# A nanobody against a CENP-V/GFA domain protein

The target is a CENP-V/GFA domain-containing protein from Alphaproteobacteria.

Target sequence: MGEGDSSRLKGRCLCGAVAFAIGGPRATPVACHCTMCRRQSGHYWVSTNVAEADLSIEGSDRLVWYRSSDIAERGFCGTCGSALFWRRPGSGRVAVAMGSLETPTGLTIGRHIFIAEKGDYYAIEDGAELYAGDD

The binder is a nanobody with three binding loops, CDR1 to CDR3.

Starting sequence: QVQLVESGGGLVQAGGSLRLSCAASGFTSSRIYTHWYRQAPGKEREWVAAITSRGGLTHYADSVKGRFTISRDNAKNTVYLQMNSLKPEDTAVYYCNVEQPGYGHYSDFYWGQGTQVTVSS

The site spans target strands and loops, including Trp86, Arg111 and Glu129. Numbering is sequential along each chain, with no antibody scheme. All structures and outcomes here are computed, and none has been measured. Each trial mutates the reference, the best binder so far.

## Across the three loops

Problem: What comes of tryptophan in place of Tyr33, methionine in place of His35, asparagine in place of Thr52 and aspartate in place of Glu99?

Solution: The variant is predicted to bind far worse and is dropped. Tyr33 and Thr52 hydrogen-bond to target Glu129, and Glu99 to target Thr28. The variant has no reliable pose, so the cause is unclear.

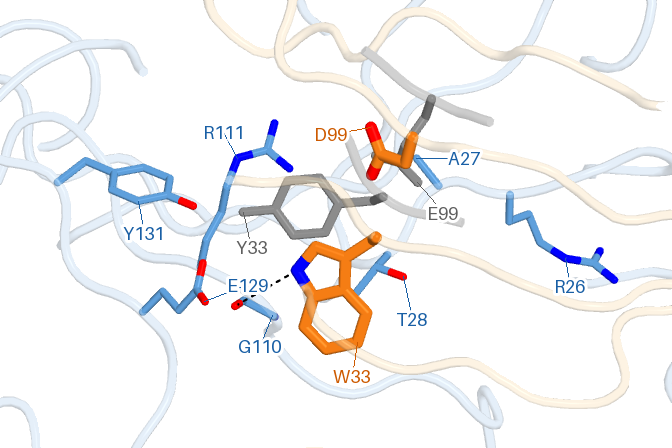
Tryptophan in place of Tyr33 and aspartate in place of Glu99 near target Thr28 and Glu129, with old side chains gray, new ones orange and target residues blue. These views use one predicted model apiece and draw its polar contacts as dashes; only those that persist from model to model count as bonds in the text.

Problem: What about serine in place of Thr52, arginine in place of both Leu57 and Gly104, and methionine in place of Phe109?

Solution: This better predicted binder becomes the reference. Arg104 lies against target Trp86 and Phe114, adding contact that glycine cannot supply, and Arg57 hydrogen-bonds to the target's Ile109 backbone. Ser52 and Met109 lose contacts. No single mutation can take the credit.

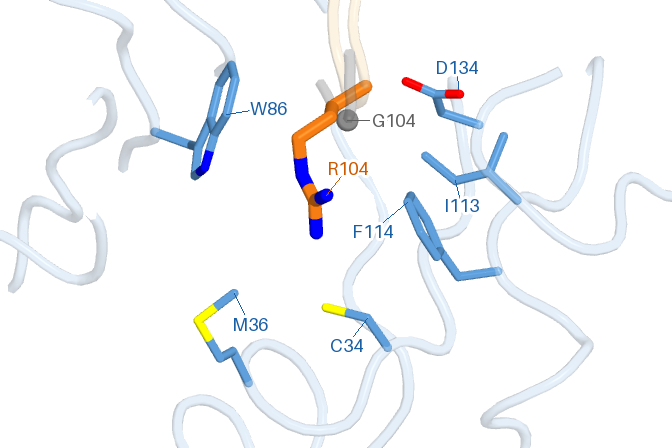
Arginine in place of Gly104, with target Trp86, Phe114 and Asp134.

Problem: How does the binder take methionine in place of Tyr33, proline in place of Glu99, glycine in place of Arg104 and glutamate in place of Tyr106?

Solution: It is a far poorer predicted binder, and the reference stays. No dependable pose emerges. Removing Glu99's hydrogen-bonding side chain and Arg104's packing may both contribute.

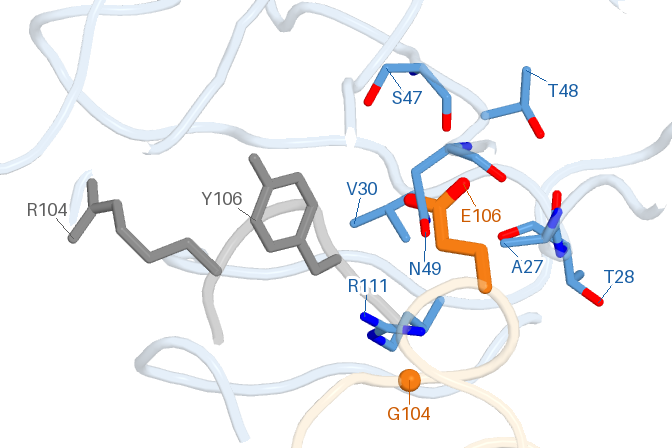
Glutamate in place of Tyr106 and glycine in place of Arg104, overlaid on the earlier pose near target Asn49 and Arg111.

## Along CDR3

Problem: What follows from isoleucine in place of Pro101 and asparagine in place of Gly102?

Solution: The pair is predicted to bind much worse and is discarded. Ile101 keeps proline's contact with target Arg111 but loses Asp135, while position 102 stays peripheral. Proline and glycine may set the loop's shape.

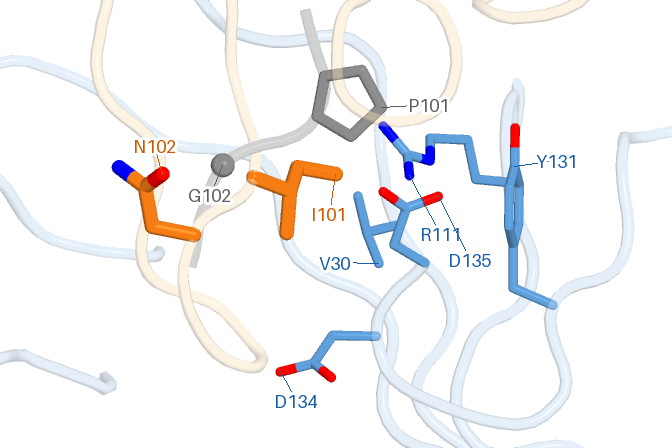
Isoleucine in place of Pro101 and asparagine in place of Gly102, by target Arg111 and Asp134.

Problem: What does arginine in place of Tyr106 do?

Solution: It makes a poorer predicted binder and is not kept. Tyrosine contacts target Trp86, Arg88, Ser91 and Arg93, among others. Arginine packs only against Trp86, and its positive charge probably repels nearby Arg88.

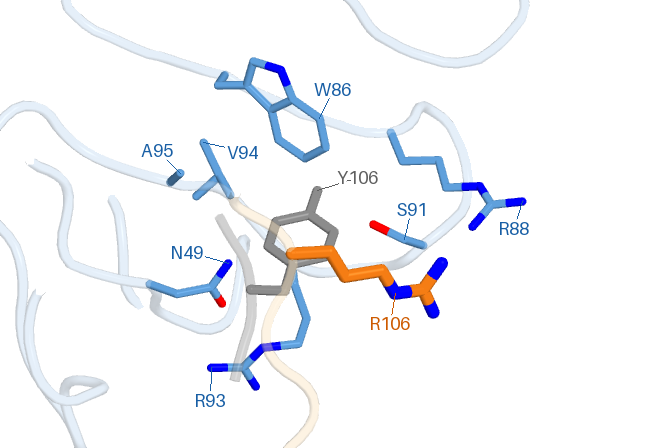
Arginine in place of Tyr106, among target Trp86, Arg88 and Arg93.

Problem: And aspartate in place of Pro101?

Solution: Predicted binding is far worse, so proline stays. Where proline rests against target Arg111 and Asp135, aspartate yields no trustworthy pose. This too would fit a loop that needs proline's rigidity.

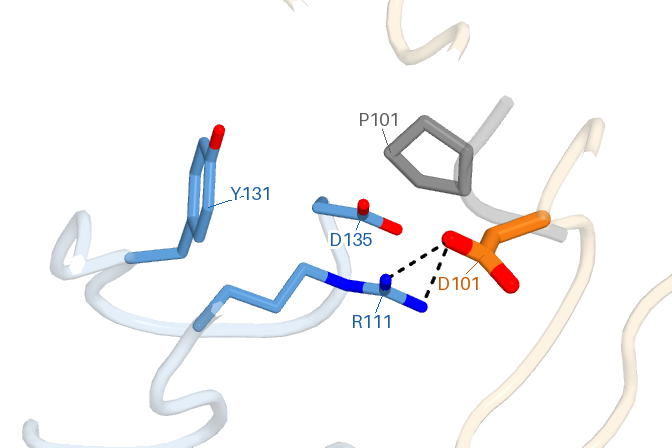
Aspartate in place of Pro101, near target Arg111 and Asp135.

Problem: How does isoleucine in place of Ser107 fare?

Solution: It is predicted to bind better and joins the reference. Serine's hydrogen bond to target Arg111 goes, but isoleucine packs against target Ala27 and Asn49, and its backbone bonds to Arg93. Nonpolar bulk seems to suit this spot.

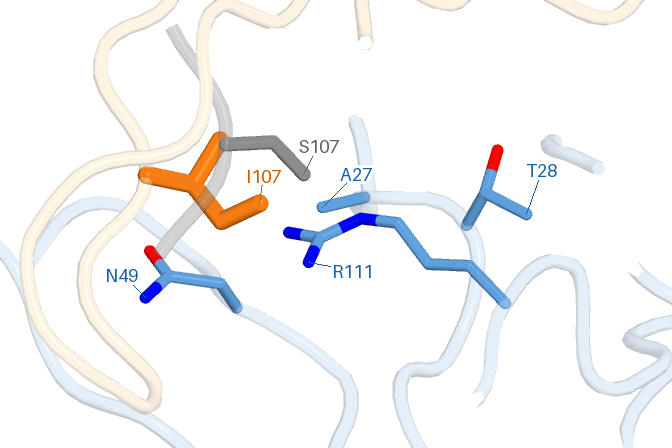
Isoleucine in place of Ser107, beside target Ala27 and Asn49.

## CDR1, CDR2 and the CDR3 tip

Problem: What changes with valine in place of Tyr33?

Solution: Predicted binding holds level, and the reference stands. Tyrosine now leans on target Thr28 and Gly110, whereas valine only grazes Thr28, so the ring appears dispensable.

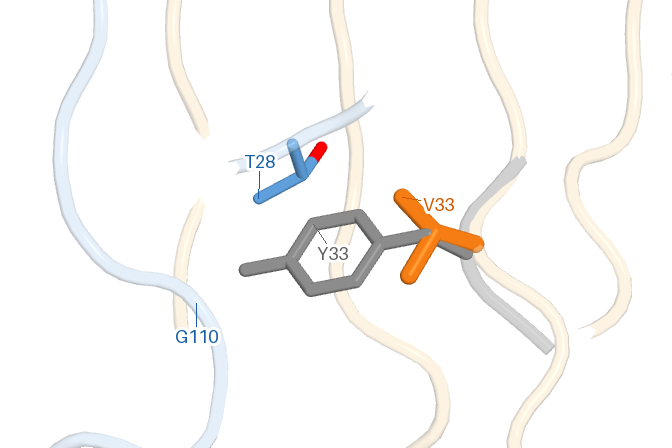
Valine in place of Tyr33, near target Thr28 and Gly110.

Problem: What about serine in place of Gly55, in CDR2?

Solution: The variant is predicted to bind about as well and is set aside. Serine adds hydrogen bonds to target Glu129, but the binder's Ser53 loses its own, perhaps cancelling the gain.

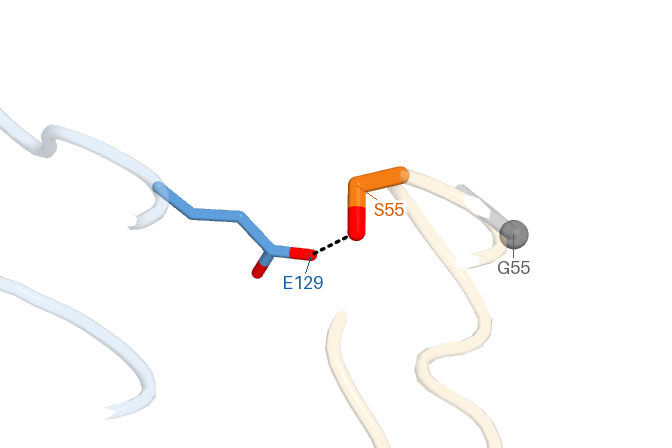
Serine in place of Gly55, beside target Glu129.

Problem: What happens with valine in place of Arg104 and glutamate in place of His105?

Solution: The result is a much poorer predicted binder, and neither is kept. Valine still reaches target Trp86 and Phe114, though not Met36. Glutamate loses histidine's contacts with target Cys32, Cys37 and Ala95 and its hydrogen bond to Ser47. Burying an acid here may be costly, though the mutations are not separated.

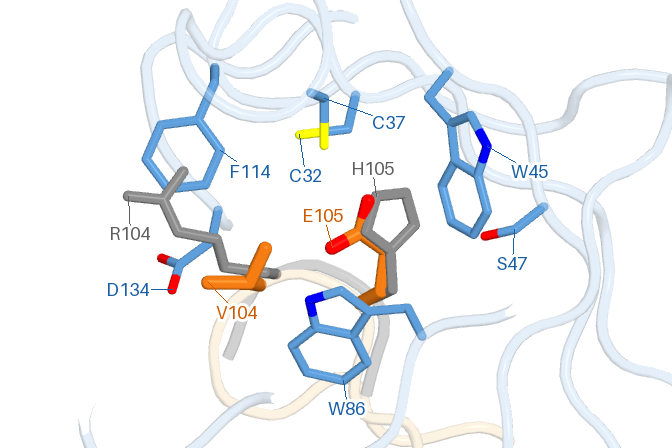
Valine in place of Arg104 and glutamate in place of His105, with target Cys32, Ser47 and Trp86.

Problem: Does lysine in place of Arg54 matter?

Solution: Predicted binding barely moves, so arginine remains. Both lie against target Glu129 and bond to it through their backbone, which needs no particular side chain.

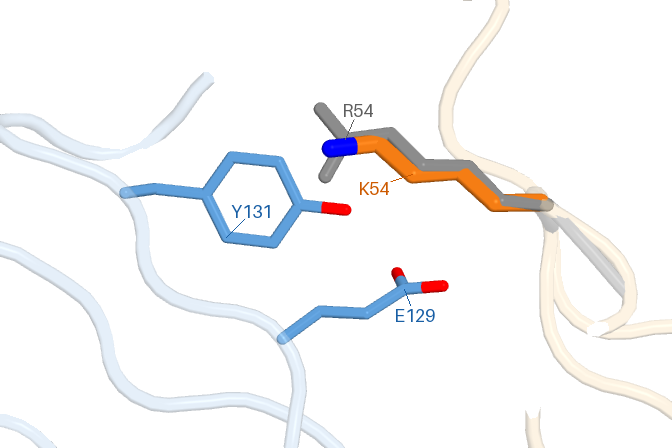
Lysine in place of Arg54, near target Glu129 and Tyr131.

Problem: What if valine in place of Tyr33 comes with asparagine in place of His35?

Solution: Together they are predicted to bind better and enter the reference. Position 35 trades a hydrogen bond to target Thr28 for one to the target's Met1 backbone, while Val33 makes little contact. Valine alone was neutral, which points to asparagine or the pairing.

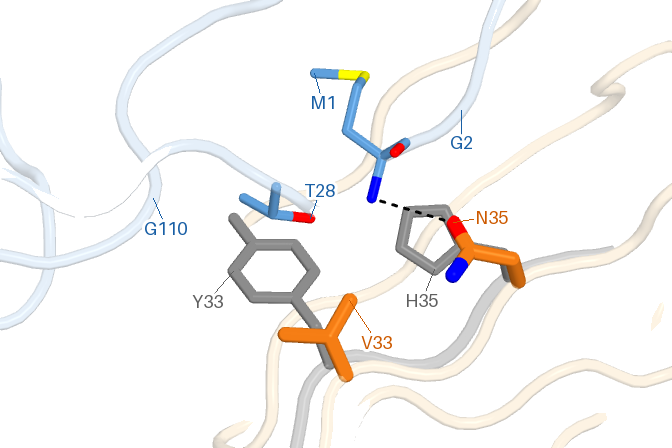
Valine in place of Tyr33 and asparagine in place of His35, near target Met1 and Thr28.

Problem: What results from aspartate in place of Val33, histidine in place of Asn35, isoleucine in place of Arg57 and threonine in place of Met109?

Solution: This set is predicted to bind far worse and is dropped. Positions 35 and 57 lose their bonds to the target backbone. Threonine hydrogen-bonds to target Arg93 but gives up methionine's packing against Pro25, Arg26 and Ala27. Any of these losses could matter.

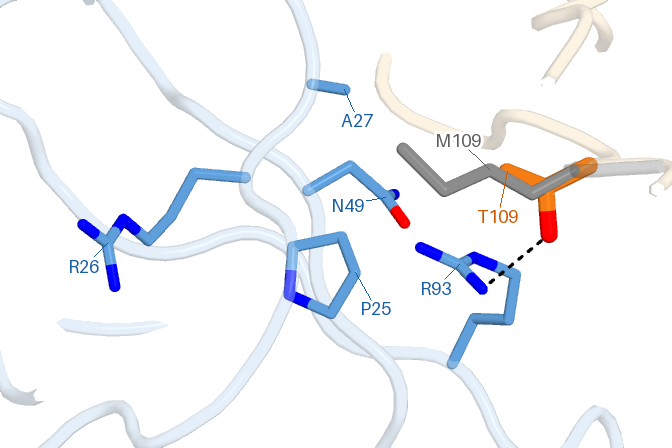
Threonine in place of Met109, with target Pro25, Ala27 and Arg93.

## Around target Glu129, Arg88 and Ala27

Problem: How does serine in place of Gly55 fare in the current reference?

Solution: It is neither a better nor a poorer predicted binder, and glycine stays. Serine again bonds to target Glu129 while binder Ser53 lets go, suggesting another even trade.

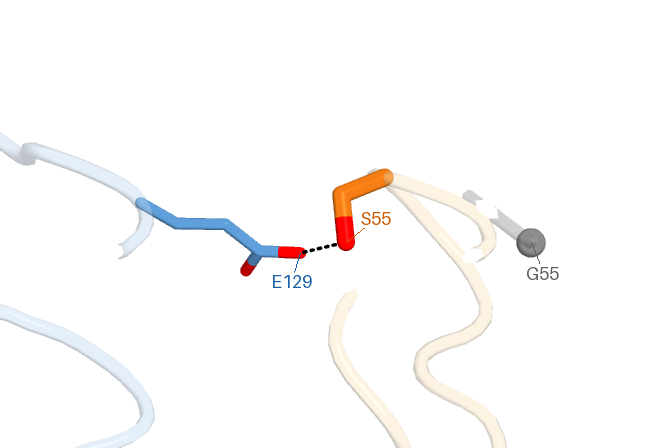
Serine in place of Gly55 at target Glu129, with the old binder overlaid on the new pose.

Problem: What does glutamate in place of Tyr106 do alone?

Solution: It is predicted to bind about equally, leaving the reference unchanged. Contacts with target Ser91 and Arg93 go, but a salt bridge to Arg88 may compensate. Arginine's poorer showing here fits that reading.

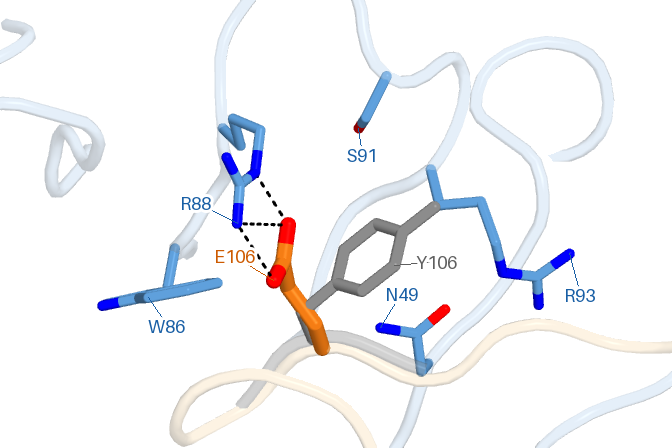
Glutamate in place of Tyr106, with target Trp86 and Arg88.

Problem: What about threonine in place of Ser52 with aspartate in place of Ile107?

Solution: They give a far poorer predicted binder and are discarded. Position 52 hardly engages the target either way. Asp107 gains a salt bridge to target Arg111 but loses the Asn49 packing and the bond to Arg93, making it the likelier cause.

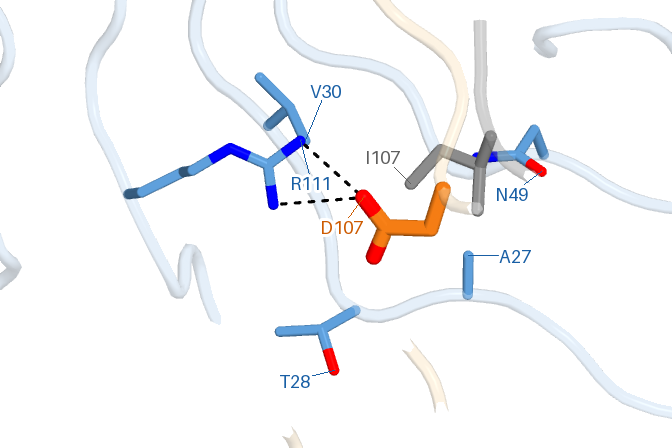
Aspartate in place of Ile107, near target Ala27, Asn49 and Arg111.

Problem: Does tyrosine in place of Arg54 make a difference?

Solution: Predicted binding is much the same, and arginine is retained. Contact with target Tyr131 goes, but the backbone bond to Glu129 survives, as it does with lysine.

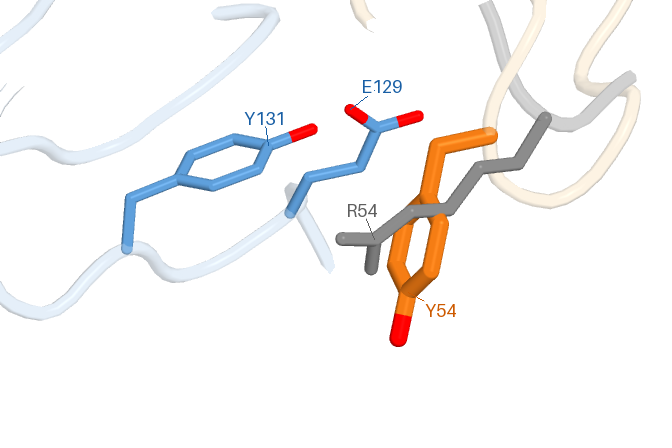
Tyrosine in place of Arg54, by target Glu129 and Tyr131.

## What the target wants

The best design carries Val33, Asn35, Ser52, Arg57, Arg104, Ile107 and Met109. It is predicted to bind far better than the start, with a confidently modelled interface.

Final sequence: QVQLVESGGGLVQAGGSLRLSCAASGFTSSRIVTNWYRQAPGKEREWVAAISSRGGRTHYADSVKGRFTISRDNAKNTVYLQMNSLKPEDTAVYYCNVEQPGYRHYIDMYWGQGTQVTVSS

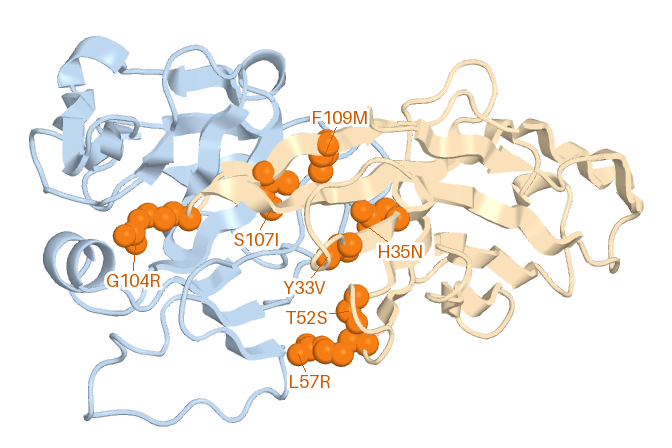
The final complex, with the target pale blue, the binder pale orange and mutated side chains as orange spheres.

The predictions favor an interface carried by CDR3: proline at 101, isoleucine's nonpolar bulk at 107, and tyrosine or glutamate at 106, facing target Arg88. They also support Glu99 bonding to target Thr28, Arg104 against Phe114, His105 beside the target's cysteines and Met109 over Ala27, though these are only varied in groups.

Elsewhere they favor hydrogen bonds to the target backbone from Asn35 and Arg57, though Asn35's partner is a possibly mobile chain end. Positions 33, 54 and 55 tolerate the single mutations tried. The predictions argue against replacing Pro101, against positive charge at 106 and, less directly, against acids at 105 and 107.